Designing a minibinder for an Arabidopsis reverse transcriptase

How can a small protein cover a greasy surface while accommodating the charged and polar groups around it? That is the problem posed by this site on a non-LTR retroelement reverse transcriptase from Arabidopsis. The site is mostly helical, and its leucines and aromatic rings lie among lysines and arginines.

The target sequence, which may be one domain of the protein, is: MRRWGLSIPSDCVLCSGNAEFREHLFFGCGVSFAVWGNFMFRASLTPPLLFMDCLTWVLSPSRDPNISLIIKLVFQASIYFLWKERNRRLHDHASRSSTAIIKEIKVILTAKLDPLSRRSEFDAPDNSLLSTWFRYFN

The starting binder, 65 residues long, is: LKGFKNLSEEEIPFMKKILQIRVGILKAEGDPDPREKAYEILKEQWPDLPDDVKEELKEYAKNLN

All structures here are generated by a model, and the effects on binding are predicted from them rather than measured.

The binder lays its first helix across the site. Each step makes one or more mutations in the template, meaning the best design so far. Mutations always refer to binder residues.

Problem 1. Is predicted binding gained or reduced with E11D?

Solution. Gained. In the binder's first helix, both glutamate and aspartate form a salt bridge with target R22. Aspartate carries the same charge on a side chain one carbon shorter, and the binder shifts, so the shorter reach may allow a better fit. E11D enters the template.

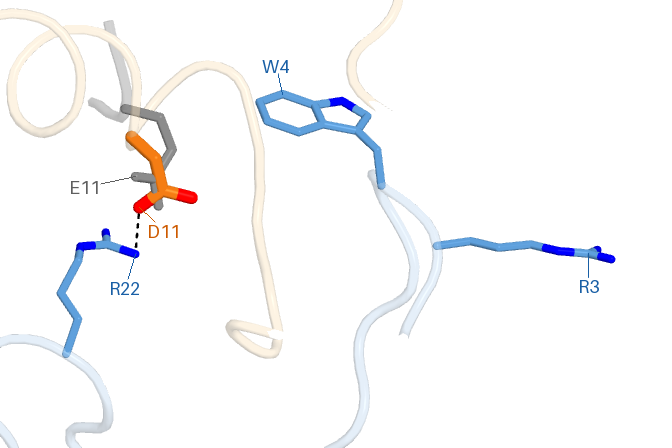
E11D is shown with the old side chain in gray, the new one in orange, and target R3, W4 and R22 in blue. Throughout, dashed lines are the polar contacts of just the one model drawn; some don't hold up in repeat predictions, and the text doesn't count them.

Problem 2. Is the interaction with the target expected to be reinforced by K2S+P13I?

Solution. Yes, it is expected to be reinforced. In the first helix, binder P13 only grazes target M52, whereas isoleucine packs against it, a natural pairing of nonpolar side chains. Binder K2, in the opening loop, gives up faint contacts with target W83 and N87. As the binder shifts, its E10 gains a salt bridge to target R22, while its L7, L49 and P50 leave target W4. The two mutations cannot be credited separately, and both are carried forward.

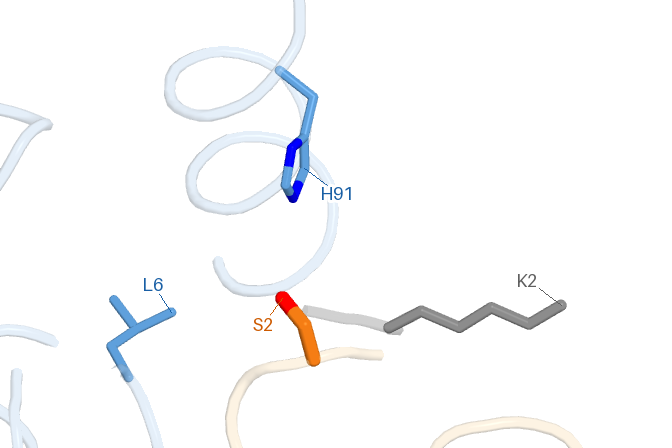
K2S is shown with target L6 and H91, the old binder overlaid on the new pose.

Problem 3. Compare the D11Q variant with the template: which is predicted to bind more tightly?

Solution. The template, by a wide margin. Neutral glutamine rests against target W4 in place of the salt bridge to target R22, and binder F14 loses contact with target F26. In this setting, the new packing apparently cannot repay those losses. Binder D11 stays.

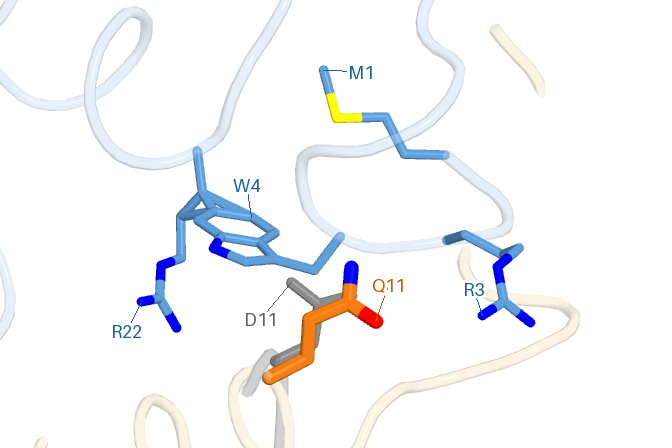
D11Q is shown with target M1, R3, W4 and R22.

Problem 4. Does K17H+W46Y raise or lower computed binding?

Solution. It lowers it. Position 17 in the binder's first helix touches target L55 with either side chain. Binder W46, in a loop, spans target I79 and W83, but the smaller tyrosine reaches only W83. Binder I18 also leaves target F75, although it and binder I21 gain contacts with target Q76. Thinner nonpolar coverage may explain the decline, and neither mutation is kept.

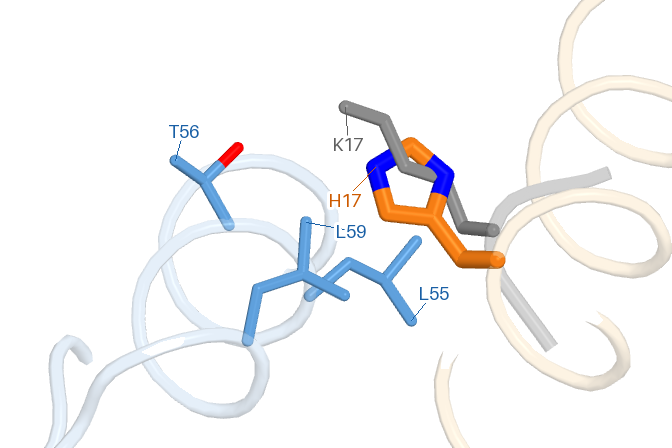
K17H is shown with target L55, T56 and L59.

Problem 5. Is L1M+E29M likely to strengthen the modelled interaction?

Solution. No, it is predicted to weaken it greatly. At the end of the first helix, binder E29 pairs with target K112, lies against L116 and makes a backbone hydrogen bond with R119. Methionine cannot form the salt bridge, and it turns up beside target W83 with the binder in a different pose. The binder's first residue also loses target N87. The acid may help set the helix's orientation, although this pair does not isolate its role. The template stands.

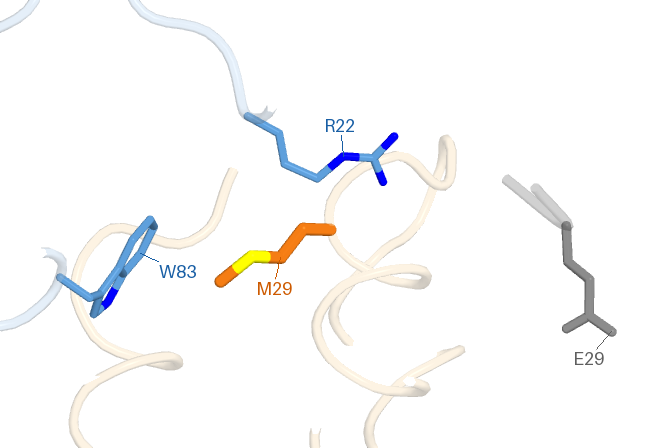
E29M is shown with target R22 and W83, the old binder overlaid on the new pose.

Problem 6. Which has the tighter predicted binding, the F4W+F14Y variant or the template?

Solution. The template, which is retained. From the first helix, binder F14 nestles among target R22, F26, F51 and L55, while tyrosine keeps only the last two. In the opening loop, binder F4 touches target W83, but tryptophan finds no stable partner. The binder shifts, parting its I18 from target F75 and its W46 from target W83. Larger, more polar rings may fit these surfaces less well.

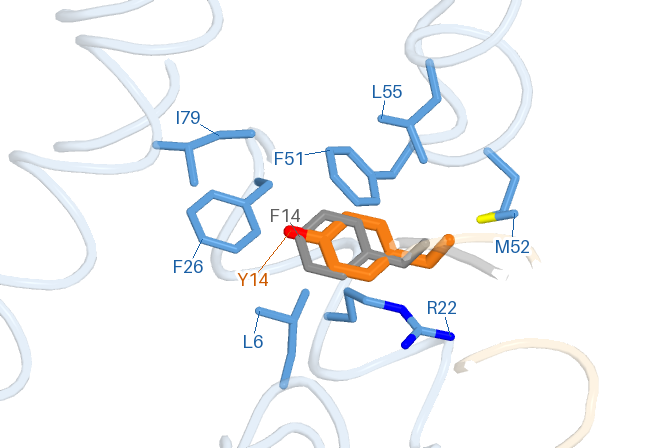
F14Y is shown with target residues including R22, F26, F51 and L55.

Problem 7. Is modelled binding gained or reduced with G3L+E10Y+I21F+I25F?

Solution. Greatly reduced, so the set is dropped. In the template's first helix, I21 fits among target V58, L59, K72 and F75, and binder I25 among target L69, K72, L73 and Q76. Phenylalanines may crowd these spaces. E10Y also removes an acid paired with target R22, and G3L enlarges a loop residue that skims the target. The variant cannot be placed reliably, so its own contacts are unknown.

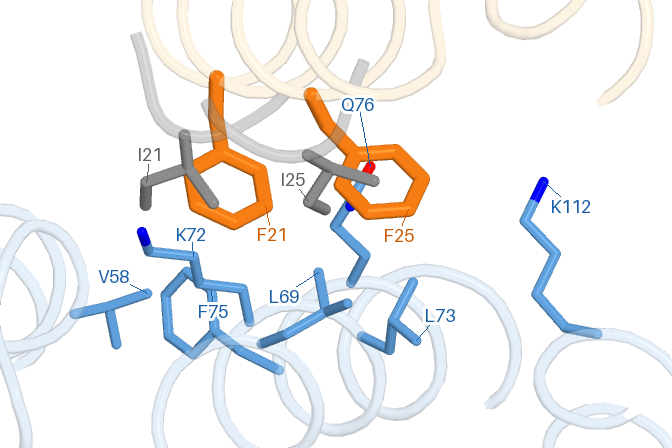
I21F+I25F is shown with target residues including V58, K72, L73 and F75.

Problem 8. Is K5L+N6E+F14W+I25W expected to reinforce the interaction?

Solution. No, it is expected to undermine it severely. Binder loop residues K5 and N6 have no lasting contact with the target, whereas binder F14 and I25 are closely surrounded by it. Excess bulk from the tryptophans is therefore a reasonable suspect, but there is no dependable pose to confirm it. The template is unchanged.

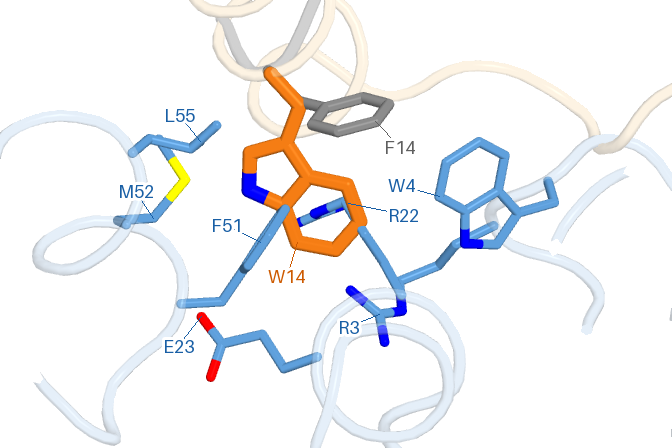
F14W is shown with target residues including R22, F51 and L55, the variant overlaid on the earlier design's pose.

Problem 9. Set I21F+G30W beside the template: which is computed to hold the target more tightly?

Solution. The template, by far, and it stays. An aromatic ring again replaces the well-packed binder I21, while binder G30, a loop residue brushing target R119, takes on the largest side chain. Crowding or lost loop flexibility could be responsible, but the variant's placement is too uncertain to tell.

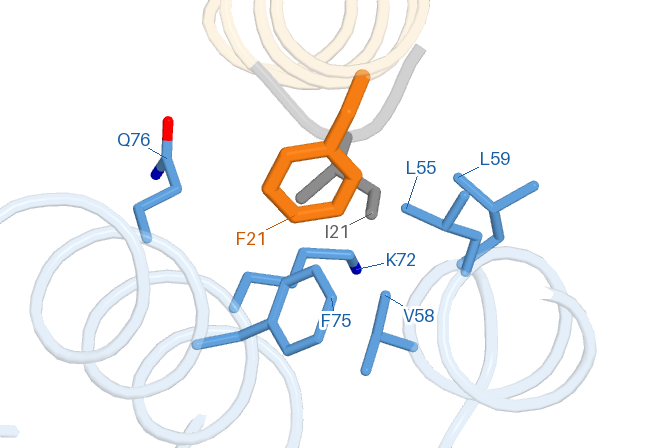
I21F is shown with target residues including V58, L59, K72 and F75.

Problem 10. Does predicted binding rise or fall with F4K+W46Y?

Solution. It falls. Binder loop residues F4 and W46 both lean on target W83, and the latter also covers target I79. Neither replacement holds a contact. The binder shifts, and its F14 and I18 lose target F26 and F75, respectively. Lysine and tyrosine probably offer this patch too little nonpolar surface, and the pair is discarded.

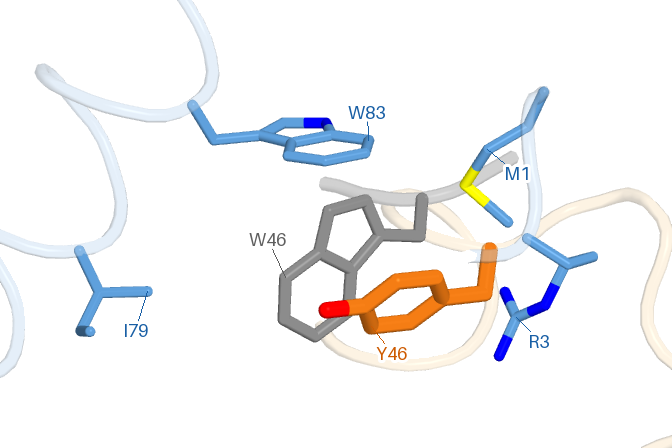
W46Y is shown with target M1, R3, I79 and W83.

Problem 11. Is the computed interaction likely to be reinforced by L1H+W46K?

Solution. No, the prediction is much weaker. Histidine loses the contact of binder L1 with target N87. Lysine at binder position 46 abandons target I79 and W83 and only brushes target D11 and C15. The binder moves, and its F4, F14 and I18 each lose packing. A flexible, charged chain seems a poor substitute for the broad tryptophan ring, although L1H may contribute. Neither is kept.

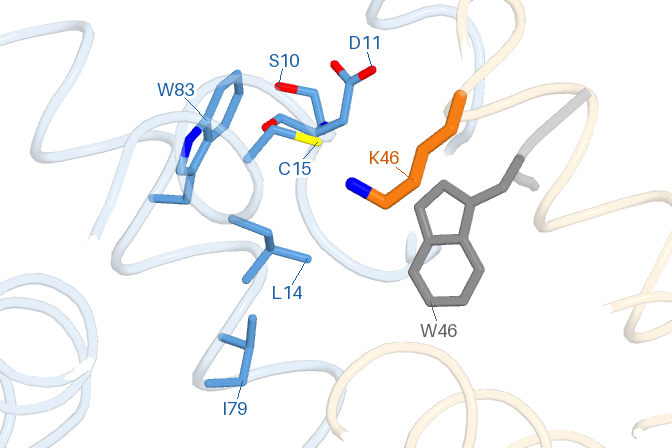
W46K is shown with target residues including D11, C15, I79 and W83.

Problem 12. Compare D11L+I18M with the template: which is predicted to bind more tightly?

Solution. The variant. Midway along the first helix, binder I18 touches target F75, while the longer methionine reaches target Q76 and I79 and has a backbone hydrogen bond with Q76. Binder L11 exchanges the salt bridge with target R22 for packing against target W4. As the pose shifts, binder I21 also meets target Q76, though binder F4 and F14 lose contacts.

The contrast with D11Q shows that the salt bridge is not indispensable. Leucine may suit the target's tryptophan better than glutamine does, or I18M may outweigh a loss. Both mutations join the template.

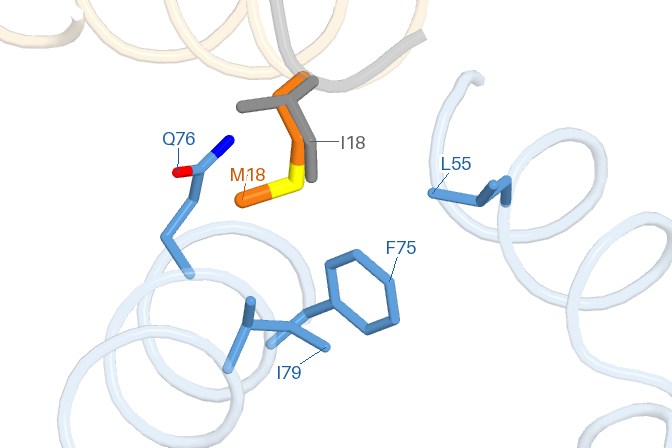
I18M is shown with target L55, F75, Q76 and I79.

Problem 13. Is computed binding gained or reduced with L11F+Q20H+I21M+E29I?

Solution. Sharply reduced. All four lie in the first helix. Binder position 11 still touches target W4, but binder positions 20 and 21 both lose target L59. Binder I29 keeps the contacts with target L116 and R119 but cannot pair with K112. In the shifted pose, binder M18 gains target F75, while binder I13 and A28 leave target M52 and L69. Lost packing and the lost charge pair may both matter. The template stands.

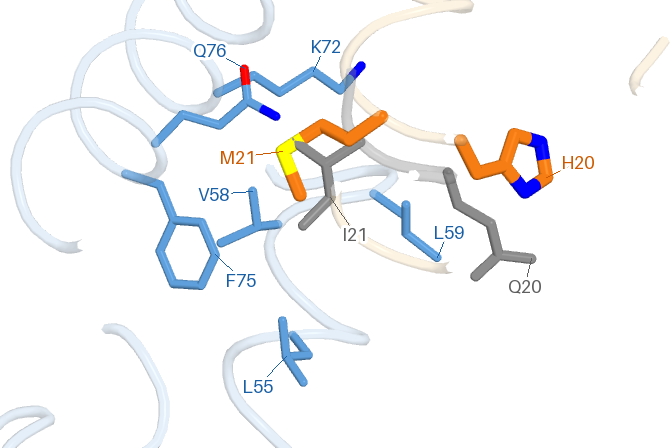
Q20H+I21M is shown with target residues including V58, L59, K72 and F75.

Problem 14. Is A28Y+E29W expected to strengthen the interaction?

Solution. No, a large loss is expected, and the pair is dropped. At the end of the first helix, the small binder A28 sits against target L69, and binder E29 pairs with target K112. Two large rings remove that charge and may not fit, though no trustworthy pose emerges to show it.

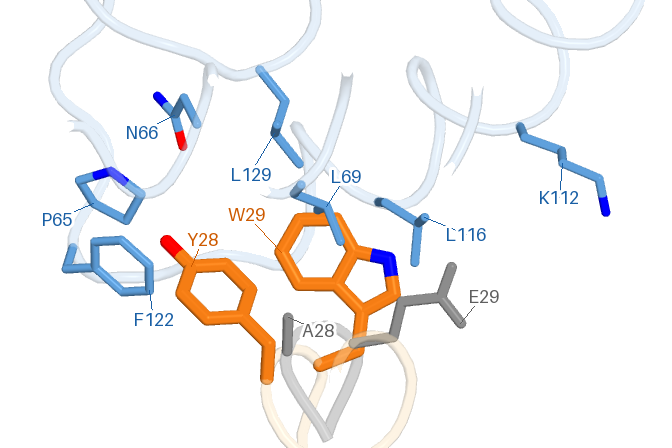
A28Y+E29W is shown with target residues including L69, K112 and L116.

Problem 15. Which is modelled as the tighter binder, the E10L+L11F variant or the template?

Solution. The template, by a long way. Binder L10 merely grazes target R22, where glutamate makes a salt bridge. Binder F11 fails to keep leucine's contact with target W4, and binder W46 loses target I79. Leaving the target's arginine with no acid at either position is a plausible cause. Neither mutation is carried forward.

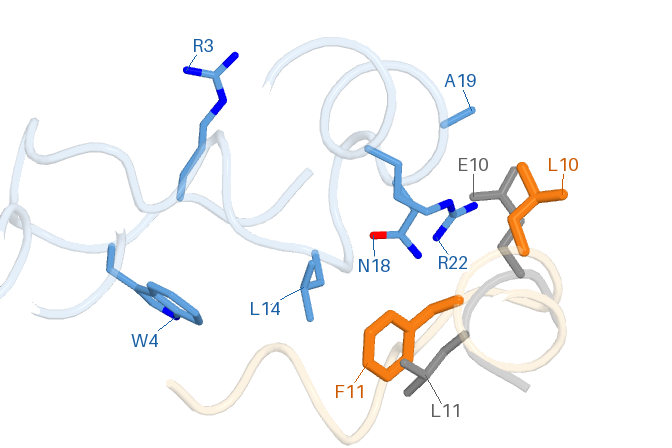
E10L+L11F is shown with target residues including R3, W4 and R22.

Problem 16. Is predicted binding gained or reduced with L11D+M15F+R22Q+G24D?

Solution. Gained. Along the first helix, binder D11 leaves target W4 and restores the salt bridge to target R22. Binder F15 now covers that tryptophan, where methionine has no stable contact. Binder D24 forms a salt bridge with target K72, which glycine scarcely reaches, and binder Q22 keeps the hydrogen bond to target Q76.

The binder shifts and its F4 settles against target W4 and W83. Several other contacts with target Q76 disappear, and binder E10 nears the like-charged target E23. The added charge pairs and aromatic packing appear to outweigh these costs, though no mutation earns the credit alone. All four are kept.

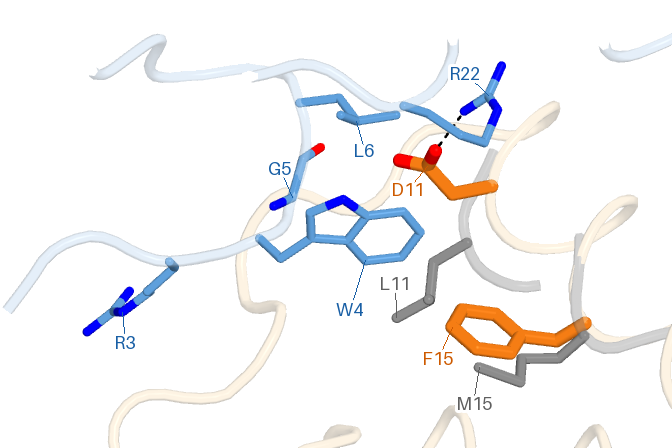
L11D+M15F is shown with target residues including R3, W4 and R22.

The best design overall carries K2S+E11D+P13I+M15F+I18M+R22Q+G24D and is predicted to bind far better than the start, with a confidently modelled interface. Its sequence is: LSGFKNLSEEDIIFFKKMLQIQVDILKAEGDPDPREKAYEILKEQWPDLPDDVKEELKEYAKNLN

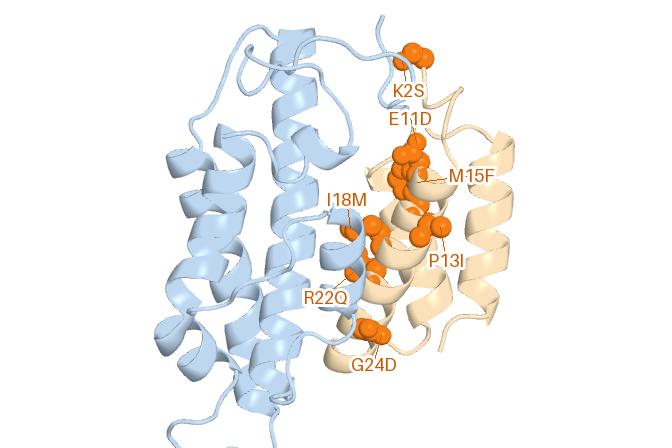
The final complex is shown with the target in pale blue, the binder in pale orange, and side chains that differ from the start as orange spheres.

For this target, the predictions favor a helix with a nonpolar face and well-placed acids. Binder I13, F14, M18, I21, I25 and A28 form that face, covering the target from F51 and M52 through L59 and F75 to L69. Binder F4, F15 and W46 supply aromatic rings for the patch around target W4 and W83. Acids at binder positions 10 and 11 meet target R22, those at 24 and 29 meet target K72 and K112, and a polar side chain at binder position 22 hydrogen-bonds to target Q76.

The predictions disfavor glutamine at binder position 11, although leucine is tolerated there alongside I18M. The other cautions come from combined mutations and are less certain individually: avoid enlarging binder F14, placing aromatic rings at binder positions 11, 21, 25 or 28, replacing binder F4 or W46, or removing the charge from binder E10 or E29.